The target is a bacterial protein containing a DUF7673 domain, and the sequence shown may be just one domain of it.

Target sequence: MQENERIALERLLDHADGLSGQSCYVADFLLAWWNAEECGGFDLTKLWALDTAIAADVVTVTGLISRVHQYPDTLGYGPRFNQLIRAWRAPAIA

Starting binder, a 79-residue minibinder: SAAERQRLINELQRIPNRASYEAIILGEETFTLSLEDAAEARELMARLGVEPPPALFVPTEDGYRADMEAWDELMERLQ

Co-folded model of the target and the binder:
């Protein structure tokens, strides 16, 4: 994993910690990589709703994924992705 | 080959990702492995030449309990 790819991934993870609509889209992107069957896929048109810098990071991380053929867990991001799953996929409390 | 090894690592990683999802949702640090998932994991580990850490397969009545951190540590070492 190249340094620029690591930085882009970590920026996306930080954005996904937010509560905005863009945070939701970034979380959808990352979790589709982790497990689309459980977490759902990523609607590519959501790139149109992302700030340019965030969308560029999505493209960078897509390049990483297409090249390394690894899950984020084996790249050392297991605990960060568990937090993401809890934040965005746990049922809302009624 | 390197490609075959990476394919086996990815197949192995799918097991805890599948089995741990509900435990992750609940904020738990361990998860249940079925007998079927455990058998598949052991077979993949054998093909990878890996001795299973005990914390991945703590026996229960109907299967196993697995520690999430121990699984993460193993998978990181395999890369």

The site combines helical target residues, including Trp34, Glu37, Glu38, Asp73, Thr74, Asn82 and Ile85, with loop residues such as His69, Gln70 and Tyr71. The binder meets it mainly through its first helix, with further contacts from its third helix and C-terminus. All structures and binding effects here are model predictions, not experimental findings. Each variant is made from, and compared with, the best design so far, called the baseline.

## Variant 1: N17H

The binder's Asn17, in the first helix, rests against the target's Trp34 and hydrogen-bonds to Asp73. N17H likely gives a better binder than the starting design, and it becomes the baseline.

His17 keeps the Asp73 bond, adds hydrogen bonds to Trp34, including its backbone, and packs against Trp34, Tyr71 and Asp73. An imidazole ring probably suits a spot that offers both aromatic surfaces and polar partners.

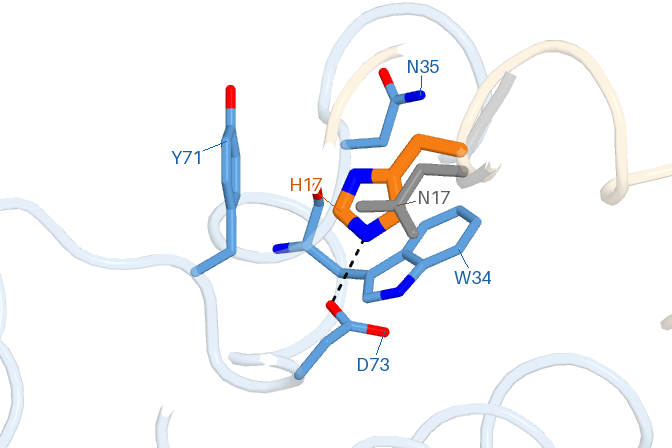
N17H beside target Trp34, Asn35, Tyr71 and Asp73, with the old side chain gray, the new one orange and the target's residues blue. Only one of the repeated predictions is pictured each time, with dashes for its possible hydrogen bonds; some don't hold up in repeat predictions, and the text doesn't count them.

## Variant 2: N10D/Q79N

In the binder, Asn10 hydrogen-bonds to the target's His69 backbone and touches Tyr71, while the terminal Gln79 bonds to target Gln70 and contacts Thr74. The pair of substitutions leaves predicted affinity far lower and is dropped.

No reliable pose emerges. Aspartate lacks asparagine's hydrogen-bond donor, and shortening residue 79 could put Gln70 out of reach, but either change might be responsible.

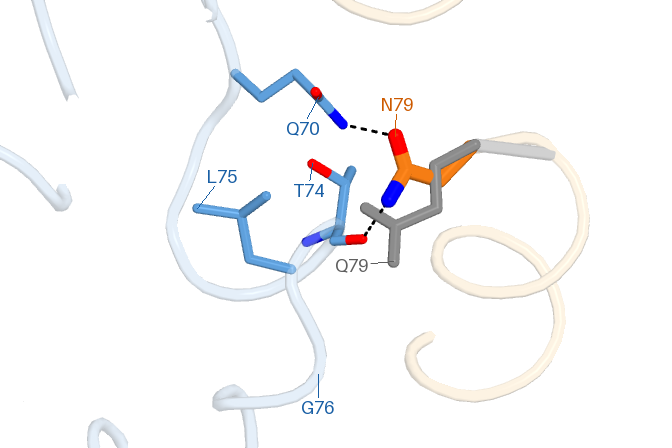
Q79N with target Gln70, Thr74, Leu75 and Gly76.

## Variant 3: Q6K

Gln6, early in the binder's first helix, lies against the target's Gln70. With Q6K, the binder is expected to bind about as strongly as before, so the baseline stays.

Lys6 only grazes target Arg67 and Val68. Elsewhere, binder Met75 leaves Thr74 and Gln79 loses its bond to Gln70, apparently at little net cost.

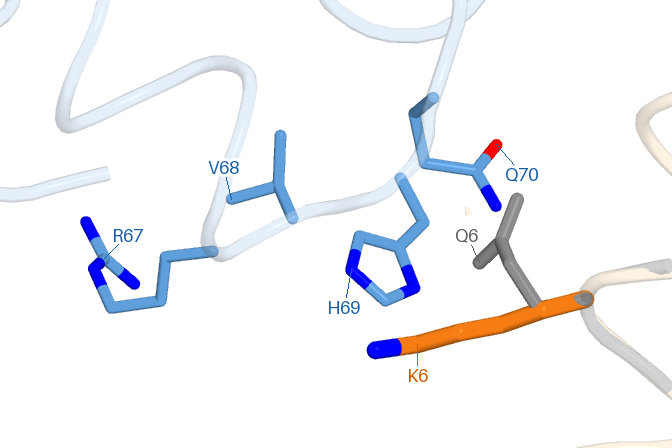
Q6K with target Arg67, Val68, His69 and Gln70.

## Variant 4: Y21I

The binder's Tyr21 spreads across target Trp34, Glu38, Cys39 and Ile85. Modelled binding after Y21I is on par with the baseline, which is retained.

Ile21 keeps only the Ile85 contact. Binder Arg18 now reaches Glu38, while Gln6, Gln13 and Ile25 each give up some packing. A large aromatic ring seems dispensable here.

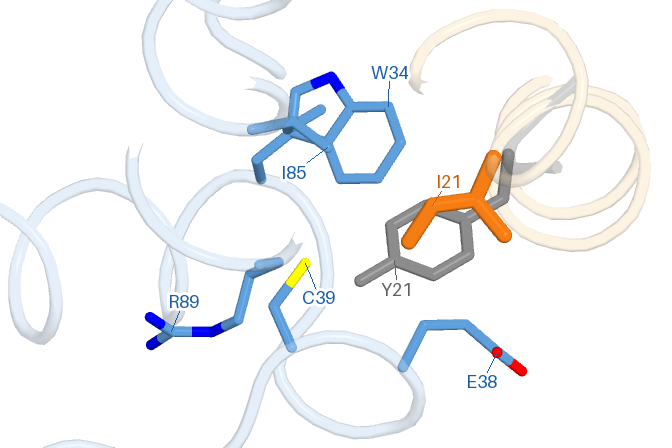
Y21I with target Trp34, Glu38, Cys39, Ile85 and Arg89.

## Variant 5: P16K

Pro16 sits within the binder's first helix and has no consistent contact with the target. P16K helps predicted binding greatly and is carried forward.

Lys16 only brushes the target's Asp73, but other binder residues gain: Gln13 hydrogen-bonds to Asp73, His17 packs against Asn35, and the Ile24 backbone bonds to Arg86. Some packing by Gln6, Ile25 and Glu76 is lost. Proline interrupts helical hydrogen bonding, so its removal may let the helix seat better. A positive charge near Asp73 could also contribute.

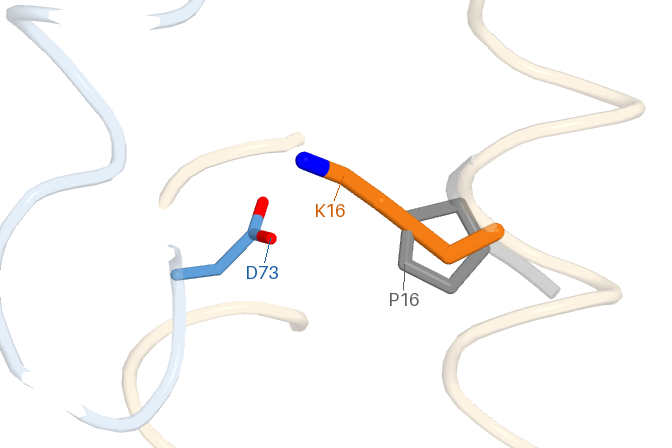
P16K with target Asp73.

## Variant 6: I24V

The binder's Ile24 nestles against target Trp34, Asn82 and Ile85, with its backbone bonded to Arg86. I24V likely makes a poorer binder and is set aside.

Val24 preserves everything except the Trp34 contact. Being one carbon shorter, it probably leaves this largely hydrophobic patch underfilled.

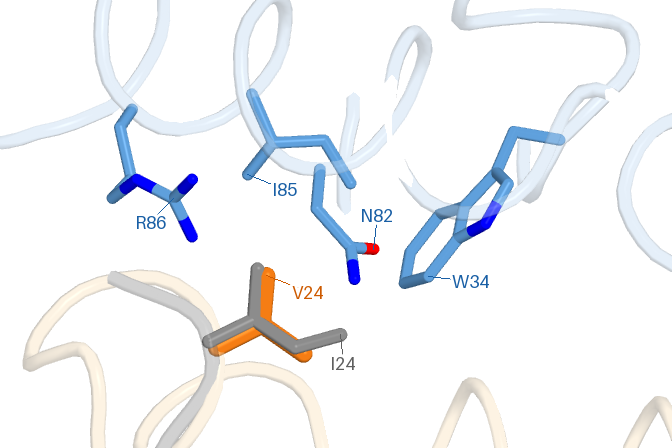
I24V with target Trp34, Asn82, Ile85 and Arg86.

## Variant 7: I25E

Next along the binder's helix, Ile25 touches the target's Ala90. I25E appears to lower computed affinity, and isoleucine stays.

Glu25 still contacts Ala90 but forms no salt bridge with the nearby target arginines, and the bond from the binder's Ile24 backbone to Arg86 disappears. An unpaired carboxylate is plausibly a poor match for alanine's nonpolar surface.

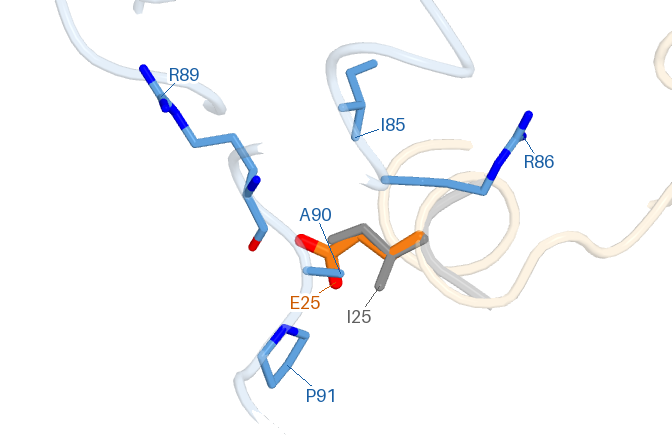
I25E with target Ile85, Arg86, Arg89, Ala90 and Pro91.

## Variant 8: Q6K/Y21I

These substitutions return together, now on a binder carrying Lys16. Its Gln6 skims target His69 and Gln70, while Tyr21 covers Trp34, Glu38, Cys39 and Ile85 and bonds to the Glu38 backbone. The edited binder is predicted to bind more strongly and becomes the baseline.

Lys6 hydrogen-bonds to the target's Val68 backbone and lies against His69, and Ile21 packs on Trp34 and Ile85. Binder Gln13 gains contact with Thr74, His17 a bond to Asn35, and Ile25 contact with Ile85. Each substitution looked neutral earlier, so the gain may depend on their pairing, on the preceding P16K, or on both.

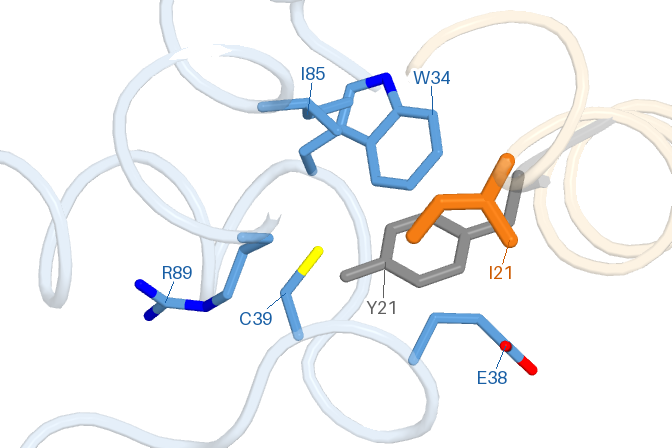
Y21I with target Trp34, Glu38, Cys39, Ile85 and Arg89.

## Variant 9: N10V

The binder's Asn10 bonds to the target's His69 backbone and leans on Tyr71. Predicted binding after N10V is worse than the baseline's, and the change is discarded.

Val10 retains the Tyr71 contact, but its side chain cannot hydrogen-bond, which likely explains the decline. Binder Arg18 also leaves Glu38. A new salt bridge from Lys16 to Asp73 and packing of Met75 on Thr74 do not compensate.

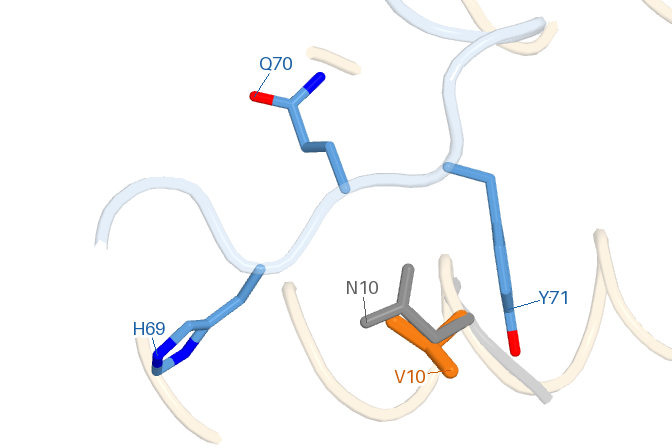
N10V with target His69, Gln70 and Tyr71.

## Variant 10: R14G/I25P

Binder Arg14 forms a salt bridge with the target's Glu37 and both bonds to and packs against Tyr71. Binder Ile25 contacts Ile85 and Ala90. R14G/I25P hurts modelled binding severely and is not kept.

The complex cannot be placed with confidence. Glycine removes the arginine's side-chain interactions, and both glycine and proline tend to destabilize helices, so the damage could come from either position.

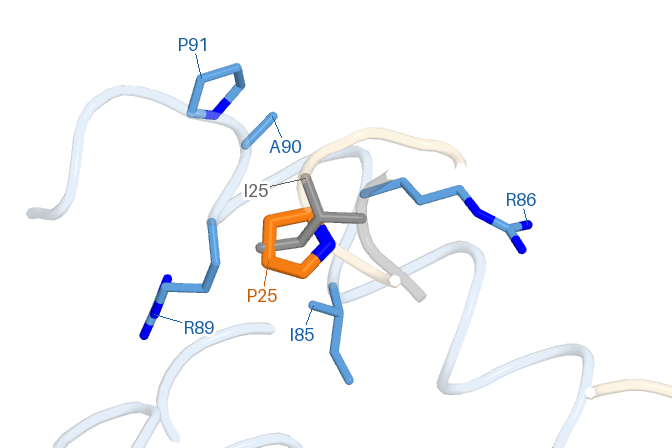
I25P with target Ile85, Arg86, Arg89, Ala90 and Pro91.

## Variant 11: H17D/I24L

The binder's His17 hydrogen-bonds to target Trp34, Asn35 and Asp73 and also touches Tyr71. Its Ile24 sits on Trp34, Asn82 and Ile85. H17D/I24L is likely a far poorer binder, leaving the baseline unchanged.

No dependable pose is found. Aspartate would remove the ring and put a negative charge beside the target's Asp73, though this variant alone cannot separate that from the leucine's effect.

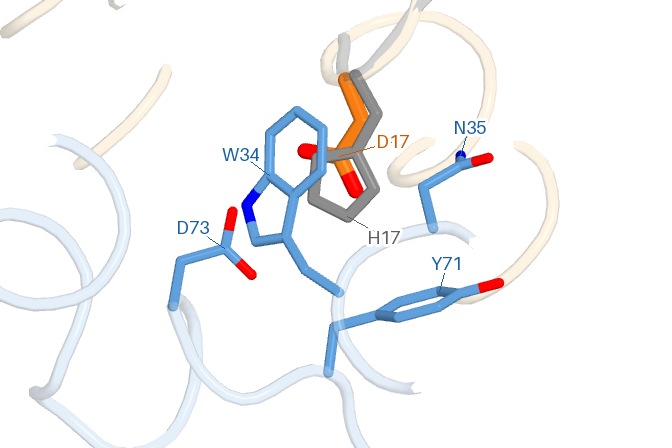
H17D, with the variant laid onto the earlier design's pose, beside target Trp34, Asn35, Tyr71 and Asp73.

## Variant 12: I24L

Here the only change is to binder Ile24, with its packing on target Trp34, Asn82 and Ile85. I24L leaves predicted affinity lower and is not adopted.

Leu24 holds Trp34, Asn82 and the backbone bond to Arg86 but misses Ile85, and binder His17 loses its bond to Asn35. Valine loses one side of the patch and leucine the other, suggesting that isoleucine's length and branching both matter. The milder decline than in variant 11 also implicates H17D in that result.

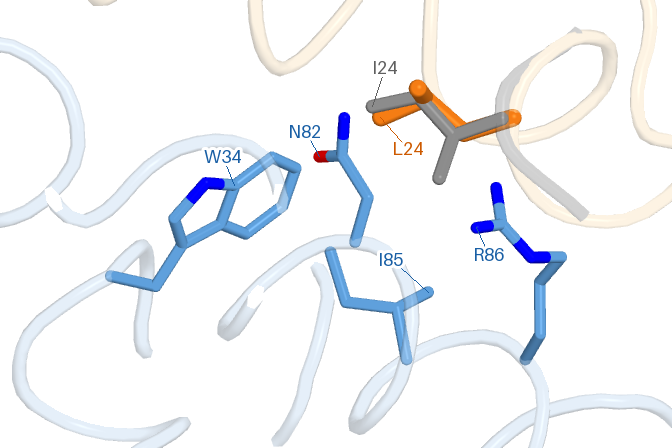
I24L with target Trp34, Asn82, Ile85 and Arg86.

## Variant 13: R14F/K16A

Binder Arg14 engages the target's Glu37 and Tyr71, while Lys16 lightly touches Asp73. With R14F/K16A, the binder is expected to bind much less strongly, so both original residues stay.

Phe14 contacts Asn35 instead, and Ala16 makes no lasting contact. Binder His17 loses its Asn35 bond, Arg18 leaves Glu38, and Gln13 shifts its packing from Thr74 to Asp73. Removing positive charges from an acidic site is a plausible cause, though their shares are unresolved.

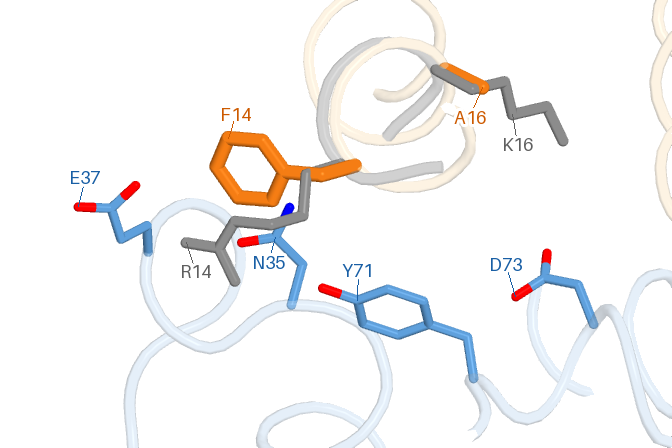
R14F/K16A with target Asn35, Glu37, Tyr71 and Asp73.

## Variant 14: M75K

Met75, in the binder's third helix, makes only glancing contact with the target's Thr74. Computed binding after M75K is far worse, and methionine is retained.

Lys75 bonds to the target's Asp73 backbone and packs against Thr74. However, binder Gln13 and Gln79 both lose their Thr74 contacts, and Gln79 loses its bond to Gln70. The lysine may displace useful neighbors or disturb the binder's own packing, although the contacts do not fully explain so large a drop.

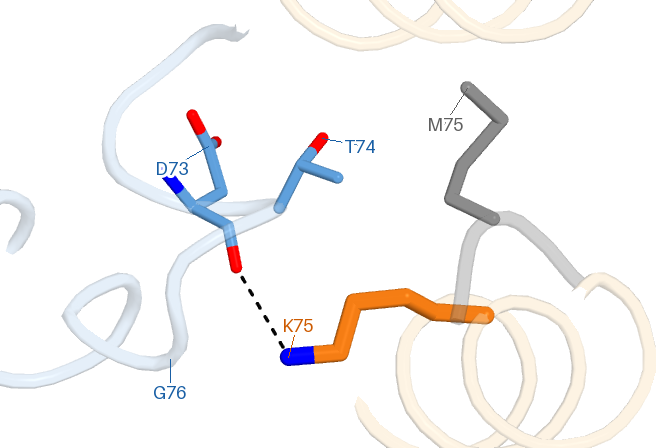
M75K with target Asp73, Thr74 and Gly76.

## Variant 15: Q13E/R18L

The binder's Gln13 hydrogen-bonds to target Asp73 and packs against Tyr71 and Thr74, while its Arg18 rests on Glu38. Q13E/R18L sharply weakens predicted binding and is dropped.

Glu13 bonds to Thr74 but brings its negative charge close to Asp73, and Leu18 touches Glu38 without offering an opposite charge. Binder Lys16 gains a salt bridge to Asp73, yet Arg14 loses Tyr71 and His17 its Asn35 bond. Both substitutions make the binder more negative, which probably suits this surface badly.

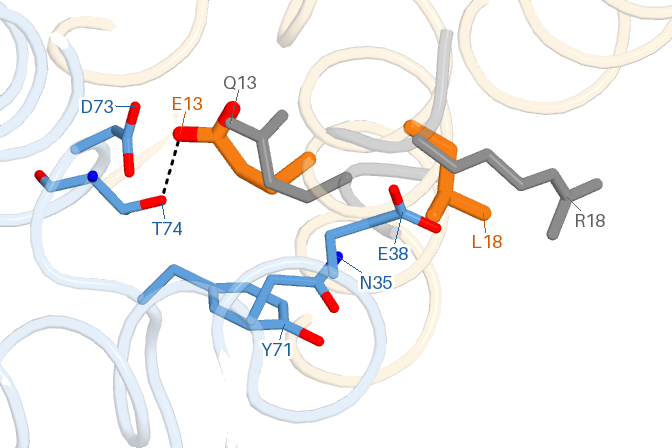
Q13E/R18L with target Asn35, Glu38, Tyr71, Asp73 and Thr74.

## Variant 16: K6I

Binder Lys6 bonds to the target's Val68 backbone and lies along His69. K6I likely yields a poorer binder, so lysine remains.

Ile6 scarcely reaches His69 and has no side-chain donor for the Val68 bond. Binder Met75 gains packing on Thr74, while Arg18 loses Glu38. In this baseline, a long polar side chain appears to be useful at position 6.

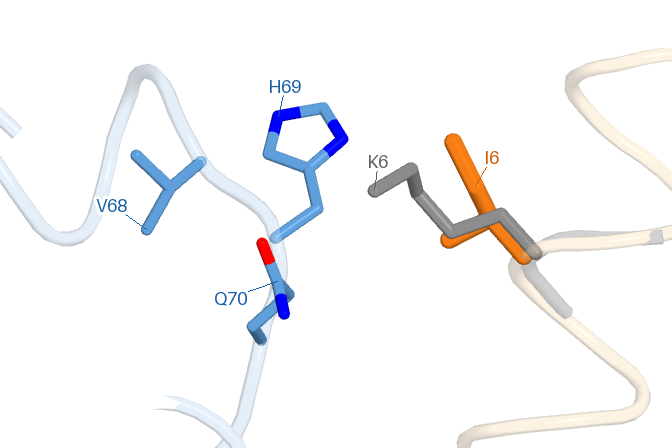
K6I with target Val68, His69 and Gln70.

## Variant 17: Q13R/I24Y

Binder Gln13 sits among target Tyr71, Asp73 and Thr74, and binder Ile24 among Trp34, Asn82 and Ile85. Q13R/I24Y leaves modelled affinity far lower and is not carried forward.

There is no trustworthy pose to inspect. Both replacements are bulkier and could crowd the interface, even though arginine's charge complements Asp73. Neither is tested alone.

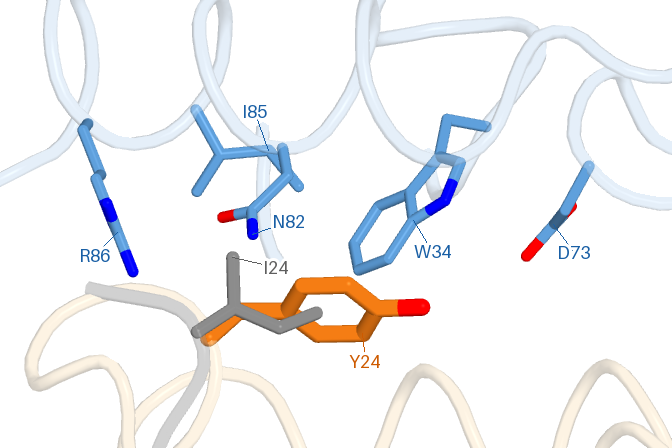
I24Y with target Trp34, Asp73, Asn82, Ile85 and Arg86.

## Variant 18: N10G/M75H

The binder's Asn10 contacts the target's His69 backbone and Tyr71, while Met75 just grazes Thr74. With N10G/M75H, the binder is predicted to bind far less strongly, and the baseline stands.

Gly10 loses the His69 bond, and both new residues make only marginal contact. Binder Lys6 comes away from Val68 and His69, and Gln13 from Thr74, despite new interactions of Gln13 and Lys16 with Asp73 and of Gln79 with the Thr74 backbone. Glycine may loosen this end of the helix, but a role for His75 cannot be excluded.

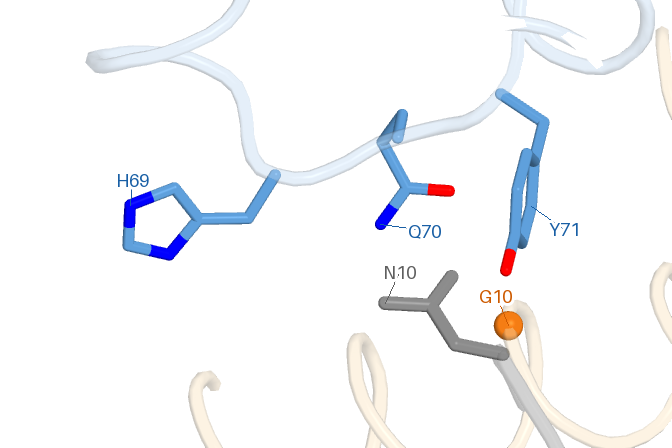
N10G with target His69, Gln70 and Tyr71.

## What the predictions favor

The best design is variant 8, which carries Q6K/P16K/N17H/Y21I. It is predicted to bind far better than the starting design, with a confidently modelled interface.

Final sequence: SAAERKRLINELQRIKHRASIEAIILGEETFTLSLEDAAEARELMARLGVEPPPALFVPTEDGYRADMEAWDELMERLQ

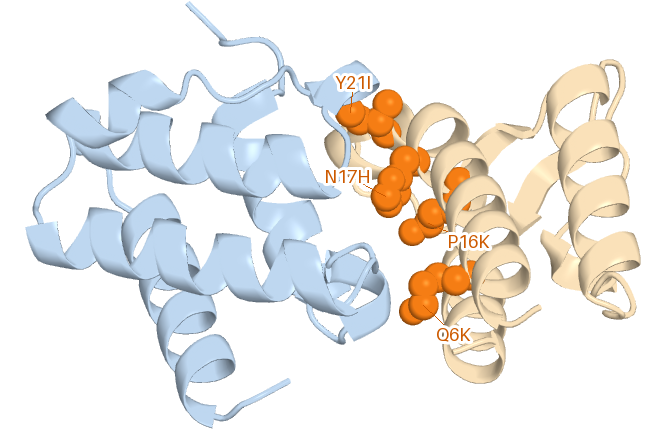
The whole final complex, with the target pale blue, the binder pale orange and the side chains that differ from the start as orange spheres.

The predictions favor a proline-free stretch of helix across the site, with polar side chains at one end and hydrophobic ones at the other. At the polar end, binder Lys6 and Asn10 hydrogen-bond to the target backbone at Val68 and His69, and nonpolar replacements fare worse. In the middle, His17 links target Trp34, Asn35, Tyr71 and Asp73. Binder Gln13, Arg14, Lys16 and Arg18 supply neutral or positive partners for target Asp73, Glu37 and Glu38, although the evidence for Gln13, Arg14 and Arg18 comes from paired substitutions.

At the hydrophobic end, binder isoleucines 21, 24 and 25 together cover target Trp34, Ile85 and Ala90. Position 24 is sensitive to shape, preferring isoleucine to valine and leucine, whereas position 21 also accommodates tyrosine. Binder Met75 is worth keeping despite its slight contact, as is Gln79's reach to target Gln70 and Thr74.

The models argue against adding acidic residues to the binding face, putting glycine or proline in the first helix, and stripping its positive charges. They also warn against judging a substitution by one new bond, since several variants gain a salt bridge or hydrogen bond while their predicted binding falls.